# Substitutions in a minibinder against an archaeal PC4-domain protein

The binder covered a long helical face of its target, with exposed aliphatic and aromatic side chains, and the strands alongside it. The target was a transcriptional coactivator p15 (PC4) C-terminal domain-containing protein from Candidatus Woesearchaeota, possibly represented by a single domain. The binder was a 91-residue minibinder that made contact through its first and fourth helices. All structures and binding effects described here were computed, not measured.

Target sequence: MSSKPEMRFKAGSITATIWKNEQETGEKRFSYYTVSLDRNYRDKNGSWQKTNSMRINDLPKAALVLNKAYDYLATKQEESAA

Starting binder sequence: SILAAFRAEFSRPLREVRALLAAISSSSSSSSSDDDDDDDDDDDDDDDDGGGAASAYARLRRALQALQRVFVRFEDDQQRAQLAALRESSS

Computed backbone of the complex, before any changes:
Amino acid sequence: MSSKPEMRFKAGSITATIWKNEQETGEKRFSYYTVSLDRNYRDKNGSWQKTNSMRINDLPKAALVLNKAYDYLATKQEESAA
Amino acid sequence: SILAAFRAEFSRPLREVRALLAAISSSSSSSSSDDDDDDDDDDDDDDDDGGGAASAYARLRRALQALQRVFVRFEDDQQRAQLAALRESSS
Repeated sequence: MSSKPEMRFKAGSITATIWKNEQETGEKRFSYYTVSLDRNYRDKNGSWQKTNSMRINDLPKAALVLNKAYDYLATKQEESAA
Repeated sequence: SILAAFRAEFSRPLREVRALLAAISSSSSSSSSDDDDDDDDDDDDDDDDGGGAASAYARLRRALQALQRVFVRFEDDQQRAQLAALRESSS
């Protein structure tokens, strides 16, 4: 199984990433899409870390990037299915 | 109809999110300076003294969680369809 980022949408430190996941089972190859939502922050040592926990002021940004991810998937899936 | 279910399930929580964002923005309009980070939000939620910004943010958090669950369901539907296609080809 392999996953690689296909698209990212960022608003401040909030990122929605669309992953394309590919699996091969026997002779067939399958792909499907997943979305993750992360907040990047610097810890007290100065190193960048990621978390799924959102602060109050992050919520509007999270809404924005999730809506963009939906729009991308809903539009691209429709194009591919044609 | 995976795409149709995805669109239908996404639209309702998204409308709720947009309504809450508009309400929050409207009640704090003119709050001029950008909030710098690290403000003290009332995370613990005080009790539910009802209303106010903390309640709207709690609702917004729940609506965003509902949006995230829609993405999880979309993932599941895609995987189920692929497994079903495999079963049909092996019978």

Each candidate was made from, and compared with, the best design so far, called the parent sequence. Substitutions were always in the binder, and target residues are marked as such.

## 1. Position 67

The first candidate had glutamine in place of Leu67, a fourth-helix residue that only grazed target Leu66. Computed binding went down sharply, and the substitution was dropped. No reliable complex emerged, a result that so marginal a contact did not explain.

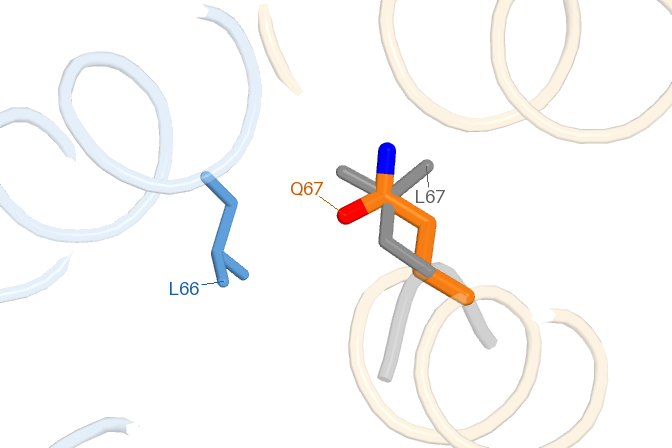
Glutamine in place of Leu67, laid onto the parent's pose near target Leu66, with the old side chain gray, the new one orange and target residues blue. Only one of the repeated predictions is pictured each time, with dashes for its possible hydrogen bonds; only those that persist from model to model count as bonds in the text.

## 2. Position 6

Valine was tried in place of Phe6, which lay in the first helix against target Tyr70 and Leu73. The candidate was predicted to bind far more weakly and was discarded. Its placement was uncertain. Valine was probably too short to cover that pair, and it also favors helices less.

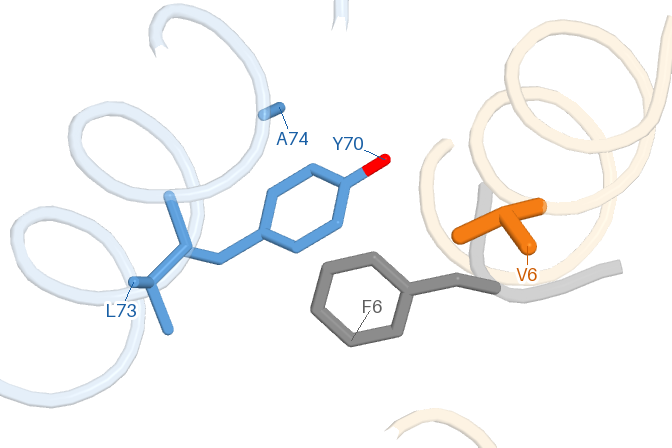
Valine in place of Phe6, with target Tyr70, Leu73 and Ala74.

## 3. Positions 14 and 67

This candidate combined tyrosine in place of Leu14, which rested on target Asn67 from the first helix, with glutamine in place of Leu67, near target Leu66. Predicted binding was greatly reduced, and the starting sequence remained the parent. The model again found no convincing arrangement, so tyrosine had not rescued the glutamine.

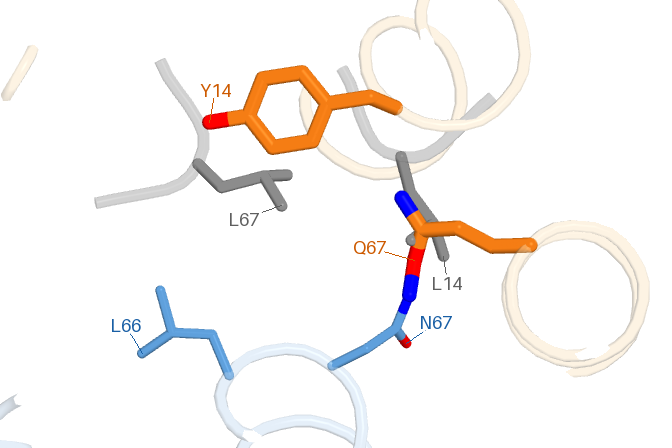
Tyrosine in place of Leu14 and glutamine in place of Leu67, with target Leu66 and Asn67.

## 4. Positions 14, 53 and 82

Tyrosine in place of Leu14, beside target Asn67, was joined by leucine in place of Ala53 and glycine in place of Gln82, both in the fourth helix. Ala53 had no consistent target contact, while Gln82 lay against target Phe30 and hydrogen-bonded to the backbone of target Ser31. Predicted binding was improved, and all three substitutions were carried forward.

Tyr14 kept the contact with target Asn67 and added a hydrogen bond to it, plausibly suiting that polar neighbor better than leucine had. Leu53 made no lasting contact, Gly82 only brushed target Phe30, and binder Gln68 now reached target Leu37. No single substitution could be credited.

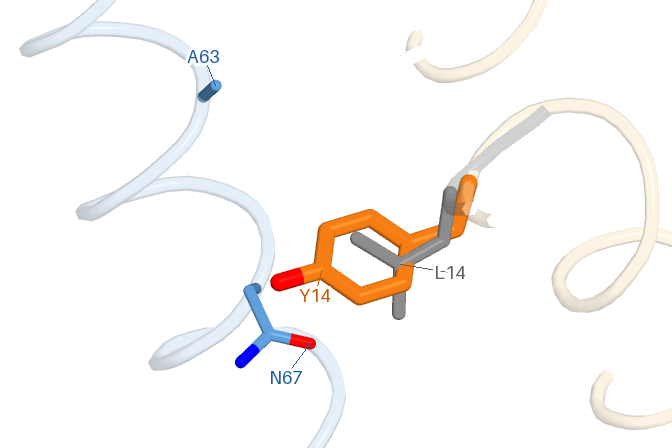
Tyrosine in place of Leu14, with target Ala63 and Asn67.

## 5. Positions 60, 61 and 71

The fourth helix received tyrosine in place of Leu60, aspartate in place of Arg61 and methionine in place of Phe71. Leu60 and Arg61 both touched target Leu59, and Arg61 hydrogen-bonded to the backbone of target Met54. Phe71 sat among target Val35, Leu66, Ala69, Tyr70 and Leu73.

The set was predicted to destabilize the complex severely and was rejected. With no dependable structure, the cause remained open: added bulk, reversed charge and loss of a well-surrounded ring were all possible.

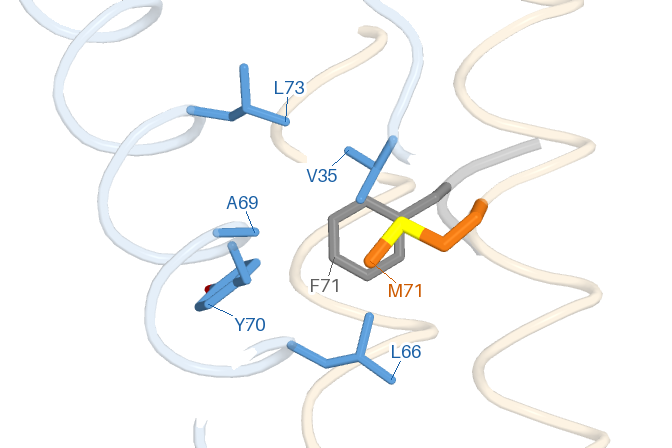
Methionine in place of Phe71, with target Val35, Leu66, Ala69, Tyr70 and Leu73.

## 6. Position 7

Leucine was put in place of Arg7, a first-helix residue that leaned on target Tyr70 and formed a salt bridge with target Glu78. Computed binding went down, so arginine stayed. Leu7 touched target Tyr70 and Ala74 but could not pair with the glutamate, and binder Tyr14 lost its hydrogen bond. A new hydrogen bond from binder Ser89 to target Lys28 apparently did not compensate.

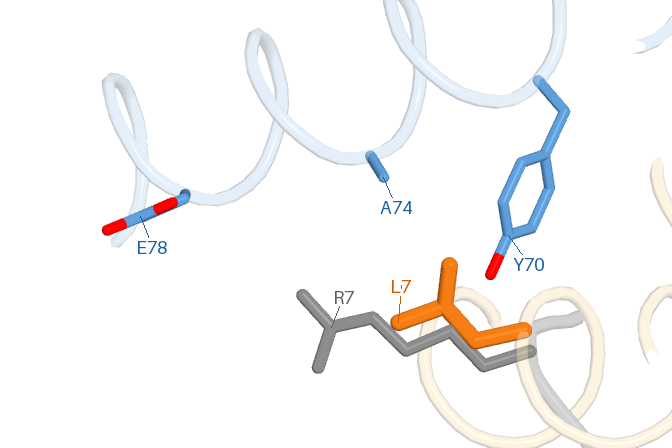
Leucine in place of Arg7, with target Tyr70, Ala74 and Glu78.

## 7. Positions 71 and 83

The substitutions were valine in place of Phe71, in the hydrophobic patch around target Leu66 and Leu73, and histidine in place of Leu83, which met target Phe30 from the fourth helix. The pair was expected to hurt badly and was not kept. No credible complex was obtained. Valine may have underfilled the patch, although the more polar histidine could also have contributed.

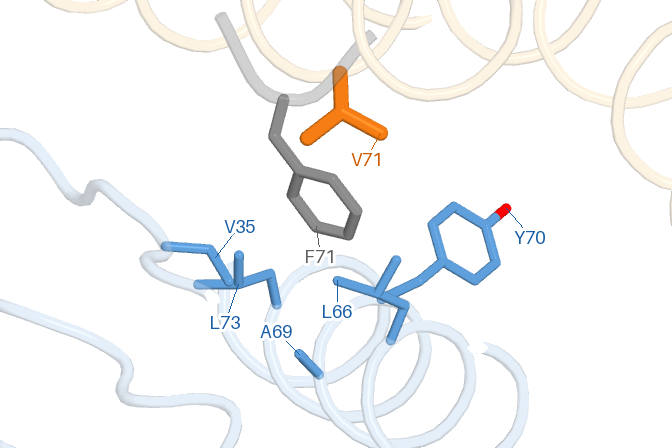
Valine in place of Phe71, laid onto the parent's pose, with target Val35, Leu66, Ala69, Tyr70 and Leu73.

## 8. Positions 10 and 17

The first helix received asparagine in place of Phe10, which lay against target Tyr70, and leucine in place of Val17, which skimmed target Ala63. This candidate was predicted to bind more weakly and was set aside. Asn10 hardly reached the tyrosine, whereas Leu17 settled against target Ala63 and Asn67. Lost ring packing may have outweighed that gain, and the hydrogen bonds of binder Tyr14 and Arg61 also disappeared.

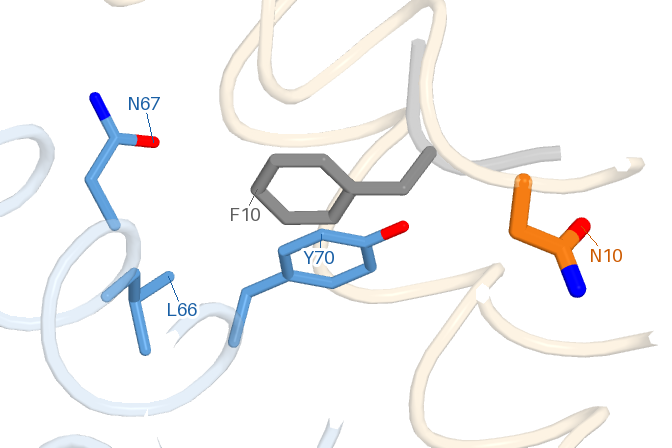
Asparagine in place of Phe10, with target Leu66, Asn67 and Tyr70.

## 9. Position 10

Leucine in place of Phe10, against target Tyr70, was tested alone. Computed binding fell steeply, and phenylalanine was retained. Leu10 still touched the tyrosine, but binder Tyr14 lost its hydrogen bond, Gln68 left target Leu37 and Phe71 left target Ala69. Both replacements at this position suggested that the aromatic ring helped seat the binder, though the contacts did not explain why leucine fared worse than the preceding pair.

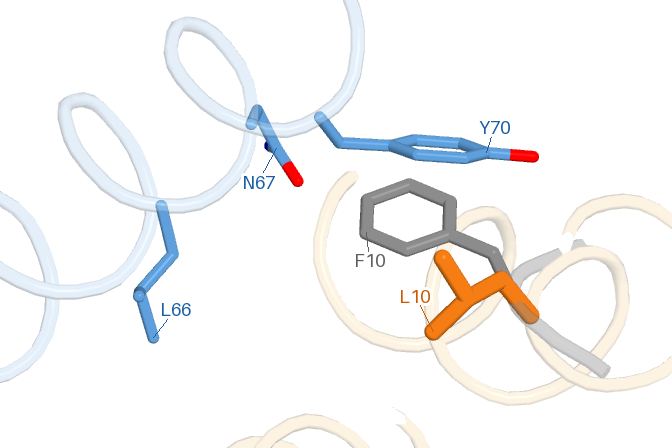
Leucine in place of Phe10, with target Leu66, Asn67 and Tyr70.

## 10. Positions 64 and 79

This candidate had valine in place of Leu64 and arginine in place of Gln79, both in the fourth helix. Leu64 contacted target Leu59, Ala62 and Ala63, and Gln79 lay against target Tyr32 and hydrogen-bonded to it. The candidate was predicted to bind more tightly and became the parent sequence.

Val64 touched only target Leu59, and Arg79 stayed against the tyrosine without the hydrogen bond. Elsewhere, binder Leu3, Phe10 and Leu67 gained packing with target Ala74, Asn67 and Leu66, respectively. The smaller valine may have let the helices settle closer, but its effect was not separated from the arginine's.

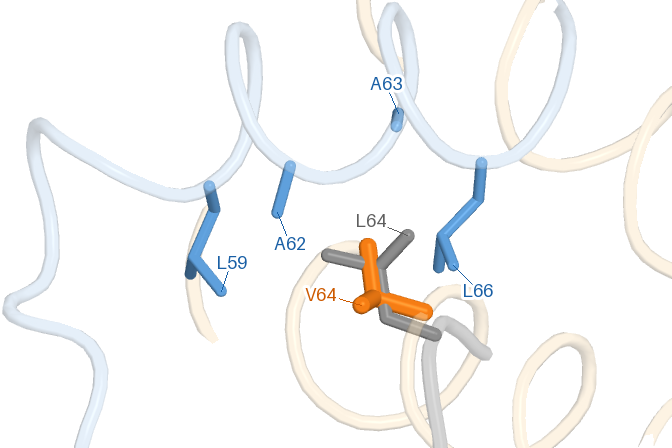
Valine in place of Leu64, with target Leu59, Ala62, Ala63 and Leu66.

## 11. Positions 21 and 61

Alanine in place of Leu21, which met target Pro60 from the first helix, was paired with leucine in place of Arg61, which touched target Leu59 and bonded to the backbone of target Met54. Predicted binding was reduced, and neither was adopted. Both new residues kept their nonpolar partners, but alanine offered less surface and leucine could not donate the hydrogen bond. Either loss might have been responsible.

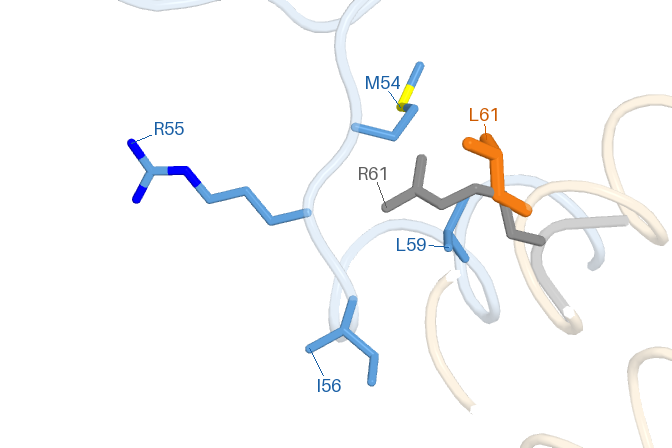
Leucine in place of Arg61, with target Met54, Arg55, Ile56 and Leu59.

## 12. Position 67

Glutamine was again put in place of Leu67, which now rested against target Leu66. The substitution was predicted to stabilize the complex and was carried forward. Gln67 preserved that packing and hydrogen-bonded to both target Asn67 and the backbone of target Ala63. Binder Arg7 and Tyr14 also gained hydrogen bonds, while Arg61 lost one.

The same substitution had sharply reduced predicted binding in candidates 1 and 3. The intervening changes, perhaps the nearby Val64, had probably brought its amide within reach of partners. Tyr14 alone had not sufficed.

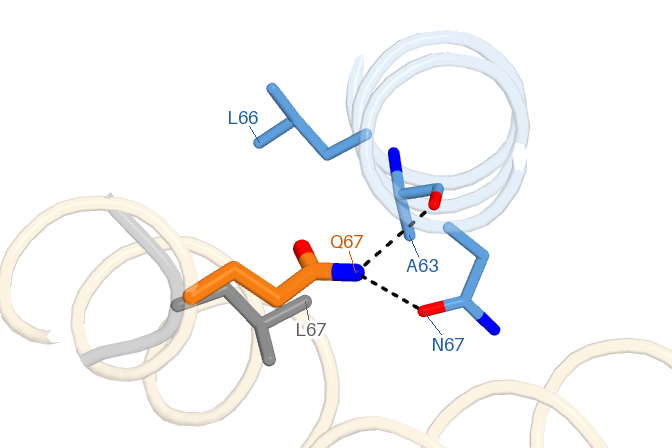
Glutamine in place of Leu67, with target Ala63, Leu66 and Asn67.

## 13. Position 67

Asparagine was tried in place of Gln67, which bonded to target Ala63 and Asn67 and touched target Leu66. The candidate was predicted to bind much more weakly, so glutamine remained. The new side chain made only glancing contact with target Leu66 and Asn67 and formed neither hydrogen bond. One methylene shorter, it apparently could not span the gap.

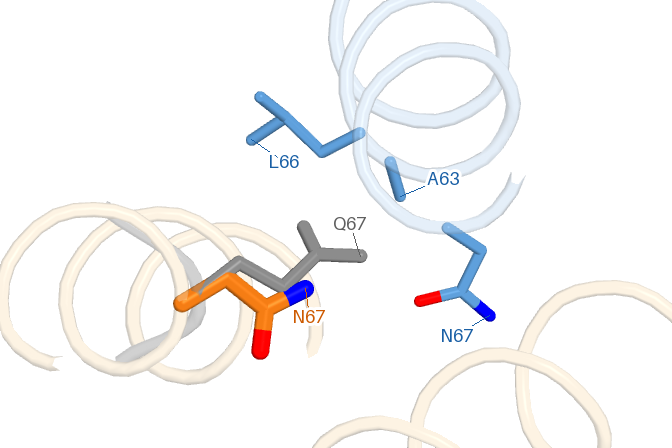
Asparagine in place of Gln67, with target Ala63, Leu66 and Asn67.

## 14. Positions 57, 71 and 75

The fourth helix received histidine in place of Tyr57, isoleucine in place of Phe71 and aspartate in place of Glu75. Tyr57 covered target Ile56 and Pro60, Phe71 occupied its hydrophobic patch, and Glu75 lay along target Tyr32 and Thr34.

Computed binding dropped heavily, and the parent sequence stood. The binder could not be placed reliably. All three side chains had shrunk, which may have loosened packing at several points.

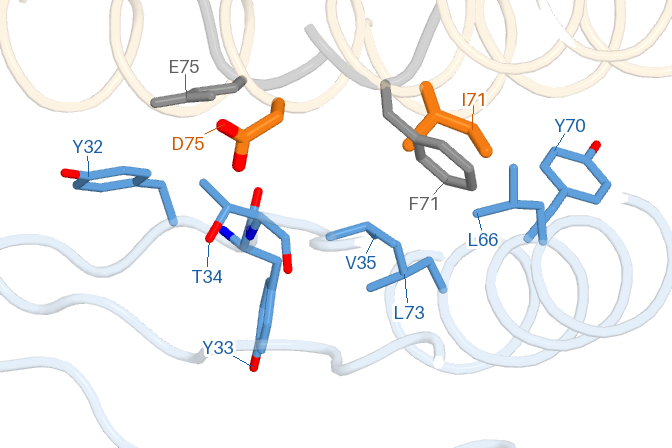
Isoleucine in place of Phe71 and aspartate in place of Glu75, laid onto the parent's pose, with target residues including Tyr32, Thr34, Leu66 and Leu73.

## 15. Positions 64 and 83

Phenylalanine in place of Val64, then touching target Ala62 and Ala63, was combined with valine in place of Leu83, against target Phe30. The combination was expected to hurt greatly and was discarded. No trustworthy structure resulted. A ring at position 64 may have crowded the target helix, or the shorter valine may have lost reach to target Phe30.

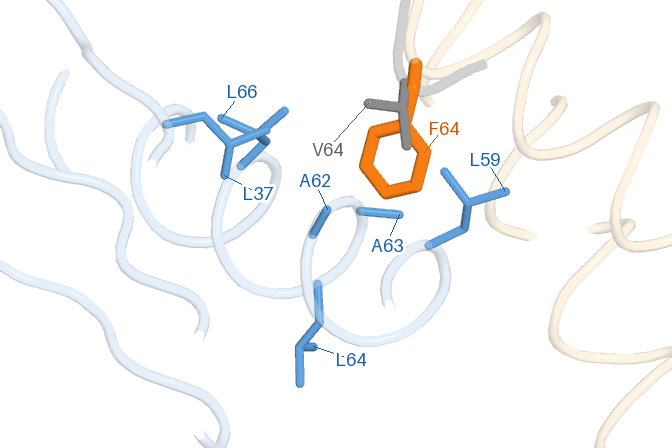
Phenylalanine in place of Val64, laid onto the parent's pose, with target residues including Leu59, Ala62, Ala63 and Leu66.

## 16. Positions 74 and 75

This candidate had arginine in place of Phe74 and glutamine in place of Glu75. Phe74 lightly touched target Tyr33, Leu73 and Gln77 from the fourth helix, and Glu75 rested on target Tyr32 and Thr34. Predicted binding was far lower, and both substitutions were rejected. The complex was poorly defined. Positive charge beside a largely nonpolar surface might have been unfavorable, but the contacts did not settle the cause.

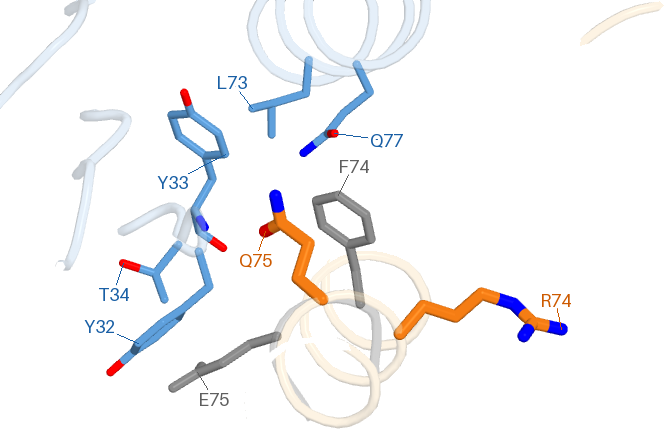
Arginine in place of Phe74 and glutamine in place of Glu75, laid onto the parent's pose, with target Tyr32, Tyr33, Thr34, Leu73 and Gln77.

## The resulting design

Candidate 12 was the best overall, carrying Tyr14, Leu53, Val64, Gln67, Arg79 and Gly82. It was predicted to bind far more tightly than the starting design, with a confidently modelled interface.

Final binder sequence: SILAAFRAEFSRPYREVRALLAAISSSSSSSSSDDDDDDDDDDDDDDDDGGGLASAYARLRRAVQAQQRVFVRFEDDQRRAGLAALRESSS

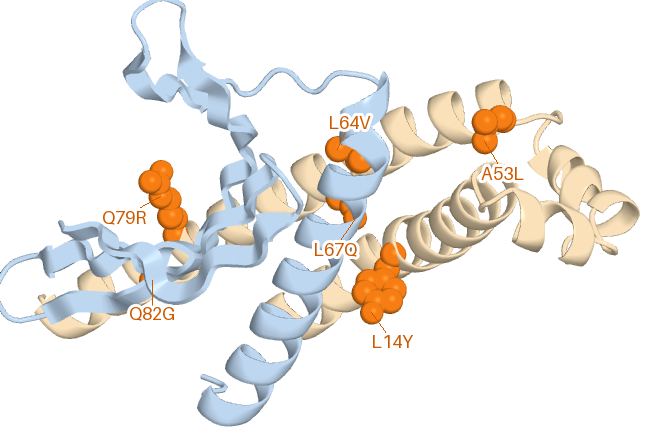
The final complex, with the target pale blue, the binder pale orange and side chains that differ from the start as orange spheres.

## What the predictions favored

The predictions favored aromatic residues at binder positions 6 and 10, against target Tyr70. Phe71 filled the patch bounded by target Val35, Leu66, Ala69, Tyr70 and Leu73, and every candidate lacking it had much weaker predicted binding, although each carried other substitutions.

Polar partners called for sufficient reach. Arg7 paired with target Glu78, and Tyr14 hydrogen-bonded to target Asn67 and Asp71. Glutamine at position 67 reached target Ala63 and Asn67, but was favored only after other changes. Binder Leu21, Tyr57, Leu60 and Val64 covered the start of the target helix, while Glu75, Gln78, Arg79, Leu83 and Leu86 lined the strand around target Phe30 and Tyr32.

The clearest things to avoid were smaller, nonaromatic residues at binder positions 6 and 10, leucine at 7 and asparagine at 67. Combined substitutions also argued, less directly, against bulk at 64 and against replacing Arg61, Phe71, Glu75 or Leu83.